Designing an antibody against a Clostridioides difficile ribosomal protein

The target is a small ribosomal protein, or possibly one domain of it, from the bacterium Clostridioides difficile. The site spans helices, strands and loops, mixing charged side chains with hydrophobic ones.

Target sequence: MSGDDSTLLDLKKGKVNLILIAEDASNNTKKLFKDKSTFRNIPYLFFSTKEEIGFAIGKSPRAVVGIKDENFSKKIIELIEI

The binder is an antibody Fv, made of the variable domains of a heavy chain (HC) and a light chain (LC).

Starting design: VH: DVQLVESGGGLVQPGGSRKLSCSASGFTFSDSSMHWVRQAPEKGLEWVAYIIRRGRGDYYADTVKGRFTISRDDPKNTLFLQMTSLRSEDTAMYYCVRIHITRDDRQSWFWGQGTTLTVSS VL: DIVMTQATSSVPVTPGESVSISCRSSKSLLYSDGKNDLYWFLQRPGQSPQLLIYRASNRASGVPDRFSGSGSGTAFTLTISRLEAEDVGVYYCMQRKLVRYTFGAGTKLELK

Structure prediction before any mutation:
């Protein structure tokens, strides 16, 4: 799940369990998705770069990715505690 | 030895504000995710919030969302919980908690002694 | 959210006996990797909670082997063999399958 408008729509519909926000995203993008995820009480994480995230999902650079899978979202959060 | 020492509790009127602190030692604080957990006599144990290492994310229980803010000062090895719009239901012992998980999934949970917040007229 | 239920609130006990404490979750705590994200804590009078069992069946460091956890999915049991007087207190189960982890209401062991 990627793209600012598409991710924002999925947040509004409650389809997202974790929001990943690139650390090199614009301050406006960081604030928007942090604020929207907080309002919906969905976990967020500042993570990686736009280029690395894009490469990992087989797309162009992406500022924001929504993780829909509950188990995968929990695993990402758990790895940060290591 | 891991040590977590909470402070800043006390008596507050409903609608008031309070900031709790947790002083940490015995581990690399900036590399650790930290949690607040509270315990009320009538509600038992309740997770309140966490903050990921280096402040790279935070998350709140629905019961405190919008009223509480978790933060950290890594140079000072200190975790904070800023509370506003306090209600009688927020009366509890508040614990600072560190969860440590090794790469082979061995887990240790470290709890402070707690600080008591009482919200009463 | 996942609701954790400990149906028994208090159990009178005698040192030397074996005791079992039950916990149920409203949703399965089993991950695809075969692990159950169920935890047991003991809170002795006047103390902070301490971790006894993680991932349903693994003893935390320093926990005596008379404590054992079992179960899977939605039903879990903590068993204390040859109970000692120091084992009295309140036992909580907790799920960590979701980021918003939740506790059971607790089961108090108290001497007869």

Numbering runs sequentially along each chain, not by an antibody scheme, and residues without an HC or LC label belong to the target. All structures and outcomes here are computed predictions, not laboratory measurements. Each candidate is compared with the parent, the best design so far.

What does HC p.Gly57Val do in CDR-H2? It is predicted to impair binding sharply. The glycine only grazes the target's Tyr44, yet with valine the complex cannot be modelled reliably. A side chain that branches next to the backbone may strain this loop.

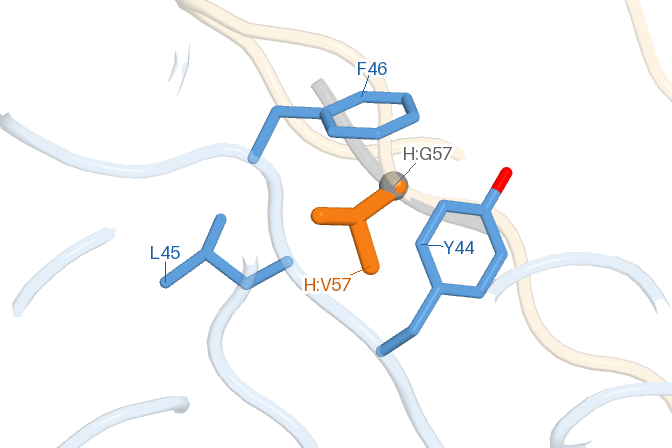
HC p.Gly57Val on the parent's pose, with the old residue in gray, the new in orange and target Tyr44, Leu45 and Phe46 in blue. Only one of the repeated predictions is pictured each time, with dashes for its possible hydrogen bonds; the text counts only contacts that most of the models share.

How does HC p.Tyr59Ile fare in the same loop? Predicted binding is greatly reduced. The tyrosine lies against the target's Asn41, Ile42 and Pro43 and hydrogen-bonds to the Asn41 backbone. Isoleucine yields no dependable docking, perhaps because it has neither the broad ring nor the hydroxyl.

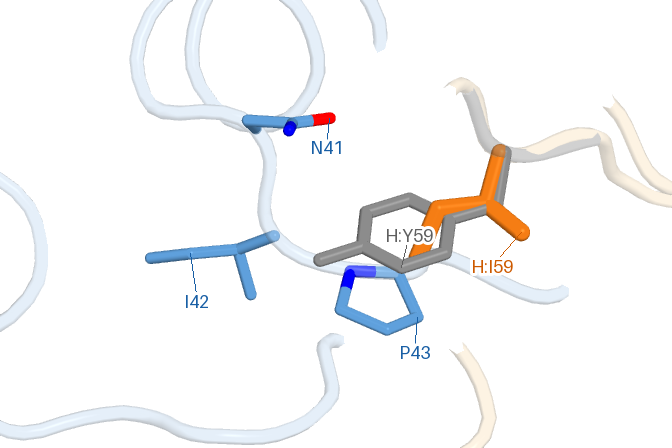
HC p.Tyr59Ile on the parent's pose, with target Asn41, Ile42 and Pro43.

What about LC p.Arg96Met in CDR-L3? This candidate scores far below the parent. The arginine forms a salt bridge with the target's Glu81 and a backbone hydrogen bond to Lys74, despite sitting near that lysine's positive charge. With methionine the binding mode becomes uncertain, suggesting that the salt bridge outweighs the repulsion.

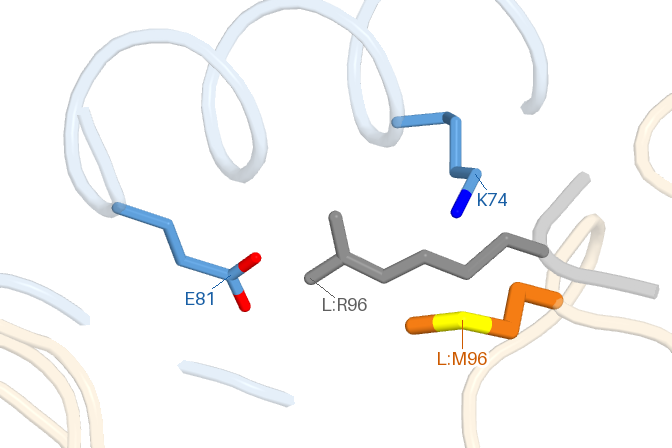
LC p.Arg96Met with target Lys74 and Glu81.

And LC p.Leu98Glu, also in CDR-L3? It is predicted to weaken binding severely. The leucine rests against the target's Glu70, so glutamate would put one acid beside another. That repulsion could explain why no convincing complex emerges.

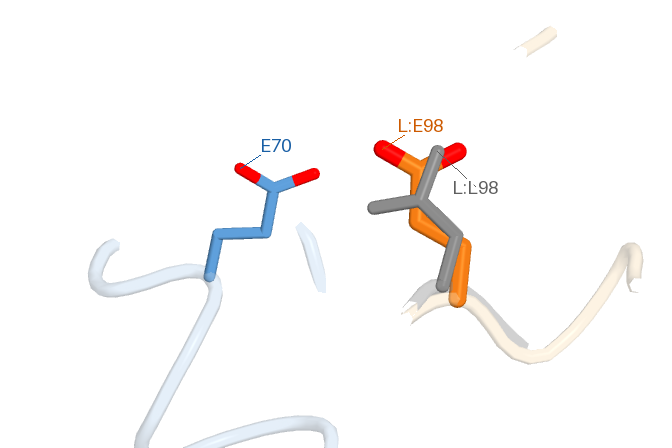
LC p.Leu98Glu on the parent's pose, with target Glu70.

What happens with HC p.Ser33Glu in CDR-H1? It comes out far behind in the prediction. The serine is at the edge of contact with the target's Ile80 and Glu81, and the variant has no reliable placement. A longer, negative side chain is probably unwelcome so close to Glu81.

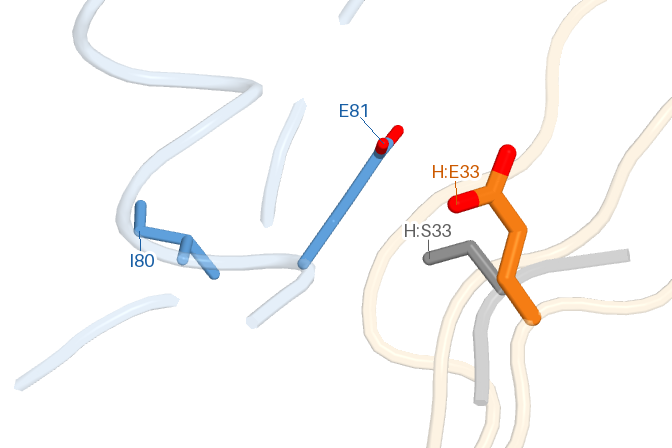
HC p.Ser33Glu with target Ile80 and Glu81.

How do HC p.Arg56Thr in CDR-H2 and LC p.Tyr31Phe in CDR-L1 fare together? Predicted binding is reduced. HC Arg56 forms a salt bridge with the target's Glu23 and a backbone-to-backbone hydrogen bond with Phe46, while LC Tyr31 leans on Asn71 and Lys74. The pair removes a charge and a hydroxyl and leaves the docking uncertain, but either substitution could be responsible.

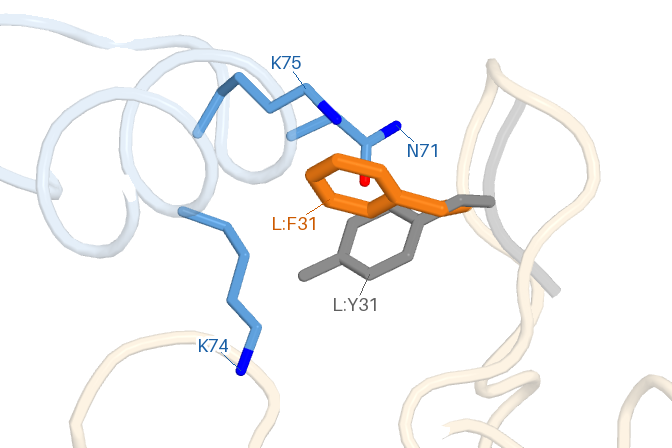
LC p.Tyr31Phe with target Asn71, Lys74 and Lys75.

What is the effect of HC p.Asp58Pro in CDR-H2? The candidate scores well below the parent. The aspartate sits against the target's Tyr44 and hydrogen-bonds to it. Proline has no polar side chain or backbone NH and stiffens the loop, any of which might explain why the Fv no longer docks convincingly.

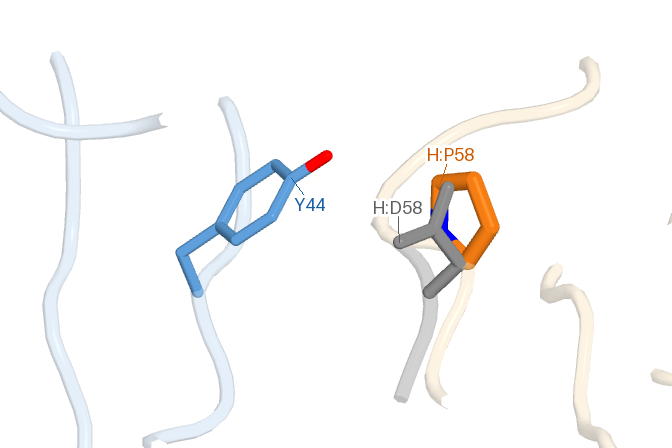
HC p.Asp58Pro with target Tyr44.

Where does LC p.Asp37Leu in CDR-L1 land? It lands far behind the parent in the prediction. The aspartate pairs with the target's Lys74 but also lies near the like-charged Glu78. Leucine removes both interactions, and no clear binding mode remains. A greasy side chain may be a poor fit among these charges.

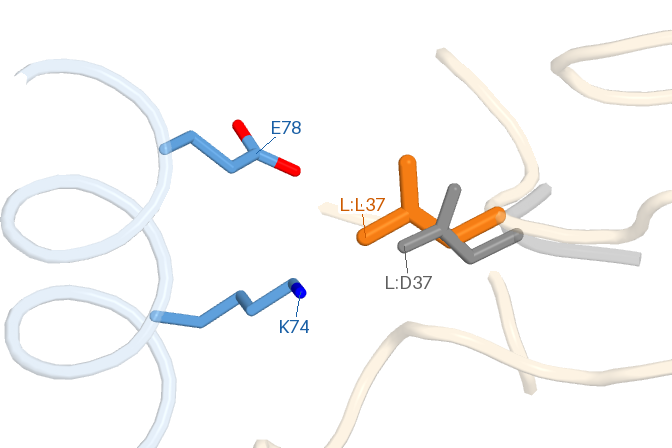
LC p.Asp37Leu with target Lys74 and Glu78.

What does HC p.Arg56Lys do in CDR-H2? It is predicted to improve binding and becomes the parent. Lysine keeps both the salt bridge to the target's Glu23 and the backbone hydrogen bond with Phe46. These unchanged contacts do not explain the gain, though the slimmer side chain may fit more easily.

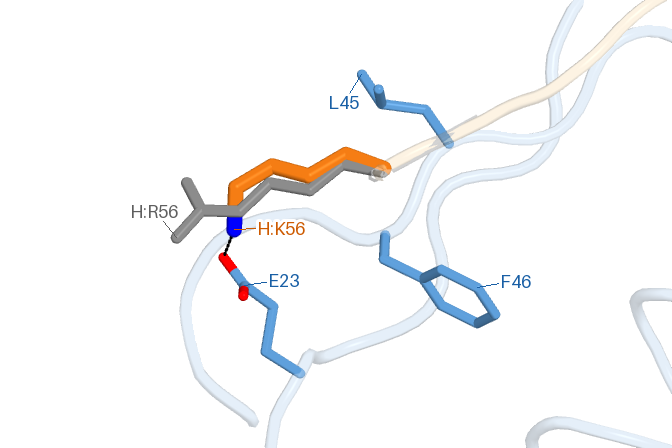
HC p.Arg56Lys with target Glu23, Leu45 and Phe46.

What comes of pairing HC p.Arg53His in CDR-H2 with LC p.Ser32His in CDR-L1? Predicted binding drops steeply. HC Arg53 hydrogen-bonds to the target's backbone at Ile80 and Ile82, and LC Ser32 nestles against Asn71, bonding through both backbone and side chain. The variant cannot be placed with confidence. Histidine may be too short for the first job or too bulky for the second, and this candidate cannot separate the two.

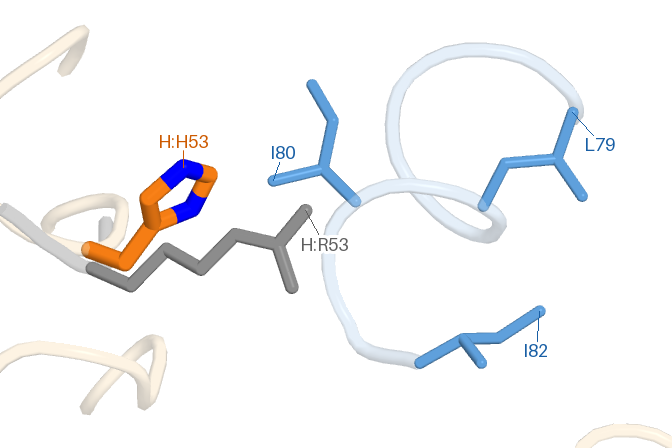
HC p.Arg53His with target Leu79, Ile80 and Ile82.

How does HC p.Arg103Glu fare in CDR-H3? It is predicted to impair binding substantially. Both side chains merely brush the target's Ile82, so direct contacts offer no explanation. Reversing the charge may matter at longer range, since this end of the target carries Glu78 and Glu81.

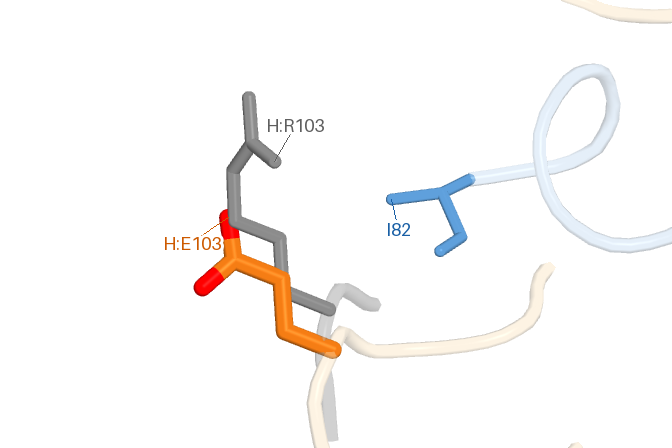
HC p.Arg103Glu with target Ile82.

What about HC p.Ser33Asn in CDR-H1 together with HC p.Ile101Arg in CDR-H3? The pair is predicted to strengthen binding, and both are carried forward. In the parent, the serine just reaches the target's Glu81, and the isoleucine skims Glu81 and Ile82. Now HC Asn33 hydrogen-bonds to the Glu81 backbone, while HC Arg101 forms salt bridges with Glu78 and Glu81, lies along Glu78 and bonds to its backbone. Neutral and positive hydrogen-bond donors plausibly suit this acidic patch, although neither substitution can be credited alone. The gain comes despite LC Asp37 losing its salt bridge to Lys74.

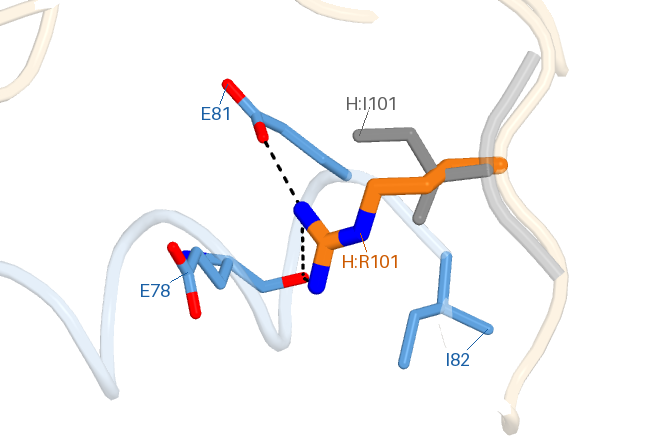
HC p.Ile101Arg with target Glu78, Glu81 and Ile82.

What does LC p.Arg100Phe do in CDR-L3? It scores above the parent and replaces it. The arginine hardly meets the target's Asn41, whereas phenylalanine settles against Asn41 and Pro43. A flat ring probably covers this uncharged stretch of loop better than a flexible, charged chain. Elsewhere, HC Arg101 gains packing against Ile82, and HC Tyr50 loses its packing against Glu81.

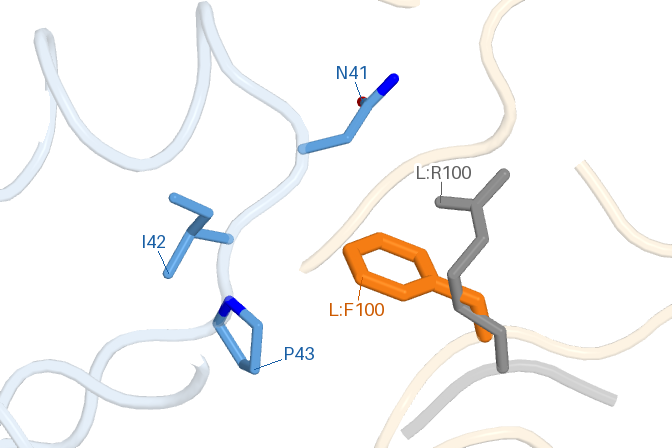
LC p.Arg100Phe with target Asn41, Ile42 and Pro43.

How does HC p.Tyr59Val in CDR-H2 compare? It is predicted to weaken binding. In this parent, the tyrosine covers the target's Pro43 and Tyr44 and hydrogen-bonds to the Tyr44 backbone, while valine makes no lasting contact. Hydrogen bonds also disappear between HC Lys65 and the Phe39 backbone, and between LC Tyr31 and Glu70. As with isoleucine, a smaller aliphatic group seems unable to stand in for tyrosine.

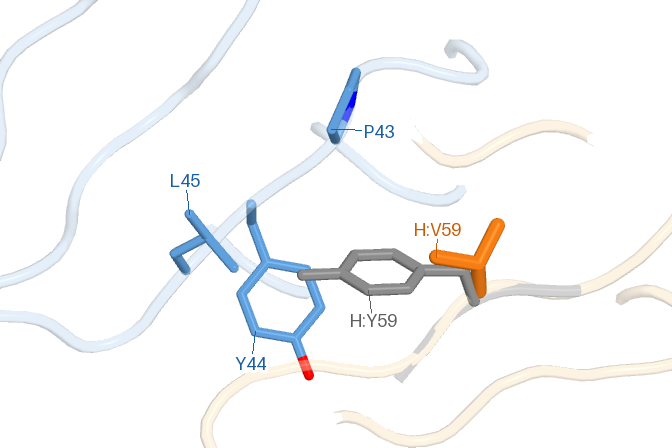
HC p.Tyr59Val with target Pro43, Tyr44 and Leu45.

And HC p.Gly57Met in CDR-H2 with LC p.Phe100Val in CDR-L3? The combination comes out behind in the prediction. Where glycine grazes the target's Tyr44, methionine reaches Leu45 and Ile77, so a side chain can fit here. However, valine gives up the phenylalanine's hold on Asn41 and Pro43. CDR-H2 contacts also shift: HC Ile52 gains packing on Glu81 and HC Tyr59 a bond to the Asn41 backbone, but HC Arg53 and HC Lys56 lose packing on Ile82 and Ile80 respectively, and HC Asp58 loses its salt bridge to Lys34. The cost could come from either substitution or both.

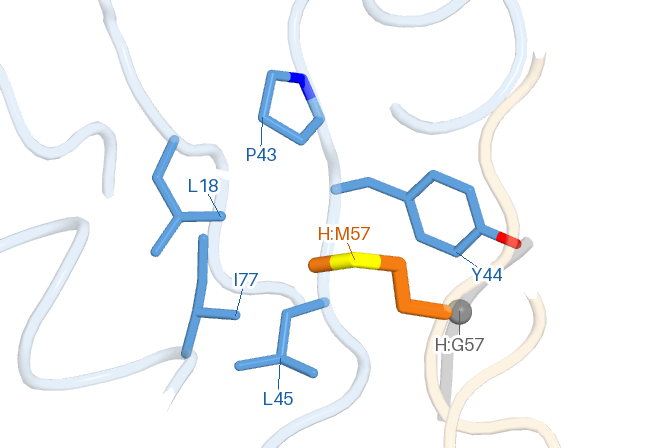
HC p.Gly57Met with target Leu18, Pro43, Tyr44, Leu45 and Ile77.

The best design overall carries HC p.Ser33Asn, HC p.Arg56Lys, HC p.Ile101Arg and LC p.Arg100Phe. Its predicted binding is far better than that of the starting design, and its interface is modelled with confidence.

Final design: VH: DVQLVESGGGLVQPGGSRKLSCSASGFTFSDSNMHWVRQAPEKGLEWVAYIIRRGKGDYYADTVKGRFTISRDDPKNTLFLQMTSLRSEDTAMYYCVRIHRTRDDRQSWFWGQGTTLTVSS VL: DIVMTQATSSVPVTPGESVSISCRSSKSLLYSDGKNDLYWFLQRPGQSPQLLIYRASNRASGVPDRFSGSGSGTAFTLTISRLEAEDVGVYYCMQRKLVFYTFGAGTKLELK

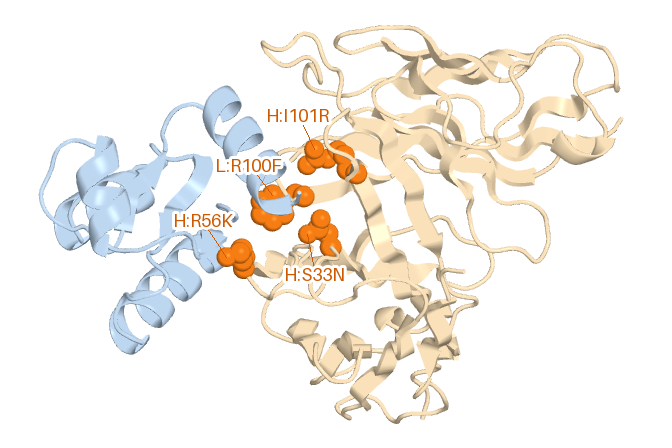
The final complex, with the target in pale blue, the binder in pale orange and side chains that differ from the start as orange spheres.

So what does this target want from a binder? Around its Glu78, Glu81 and Ile82, the predictions favor positive charges and hydrogen-bond donors: arginine at HC 53, HC 101 and LC 96, and asparagine at HC 33, though HC 33, 53 and 101 are changed in these ways only as part of pairs. Along the target's Asn41 to Tyr44, they favor aromatic rings, namely HC Tyr59 and LC Phe100, with HC Asp58 bonding to Tyr44 and Lys34. Opposite Glu23, lysine at HC 56 is preferred to arginine. In the final model, LC Leu98 and LC Val99 also cover the hydrophobic Pro43 and Ile77, while LC Tyr31, LC Ser32 and LC Asp33 engage the helix bearing Glu70, Asn71 and Lys74.

The predictions argue against glutamate at HC 33, HC 103 or LC 98, hydrophobic replacements for LC Asp37 or LC Arg96, and small aliphatic residues at HC 59. They also disfavor valine at HC 57 and proline at HC 58, where the starting glycine and aspartate remain the safer choices.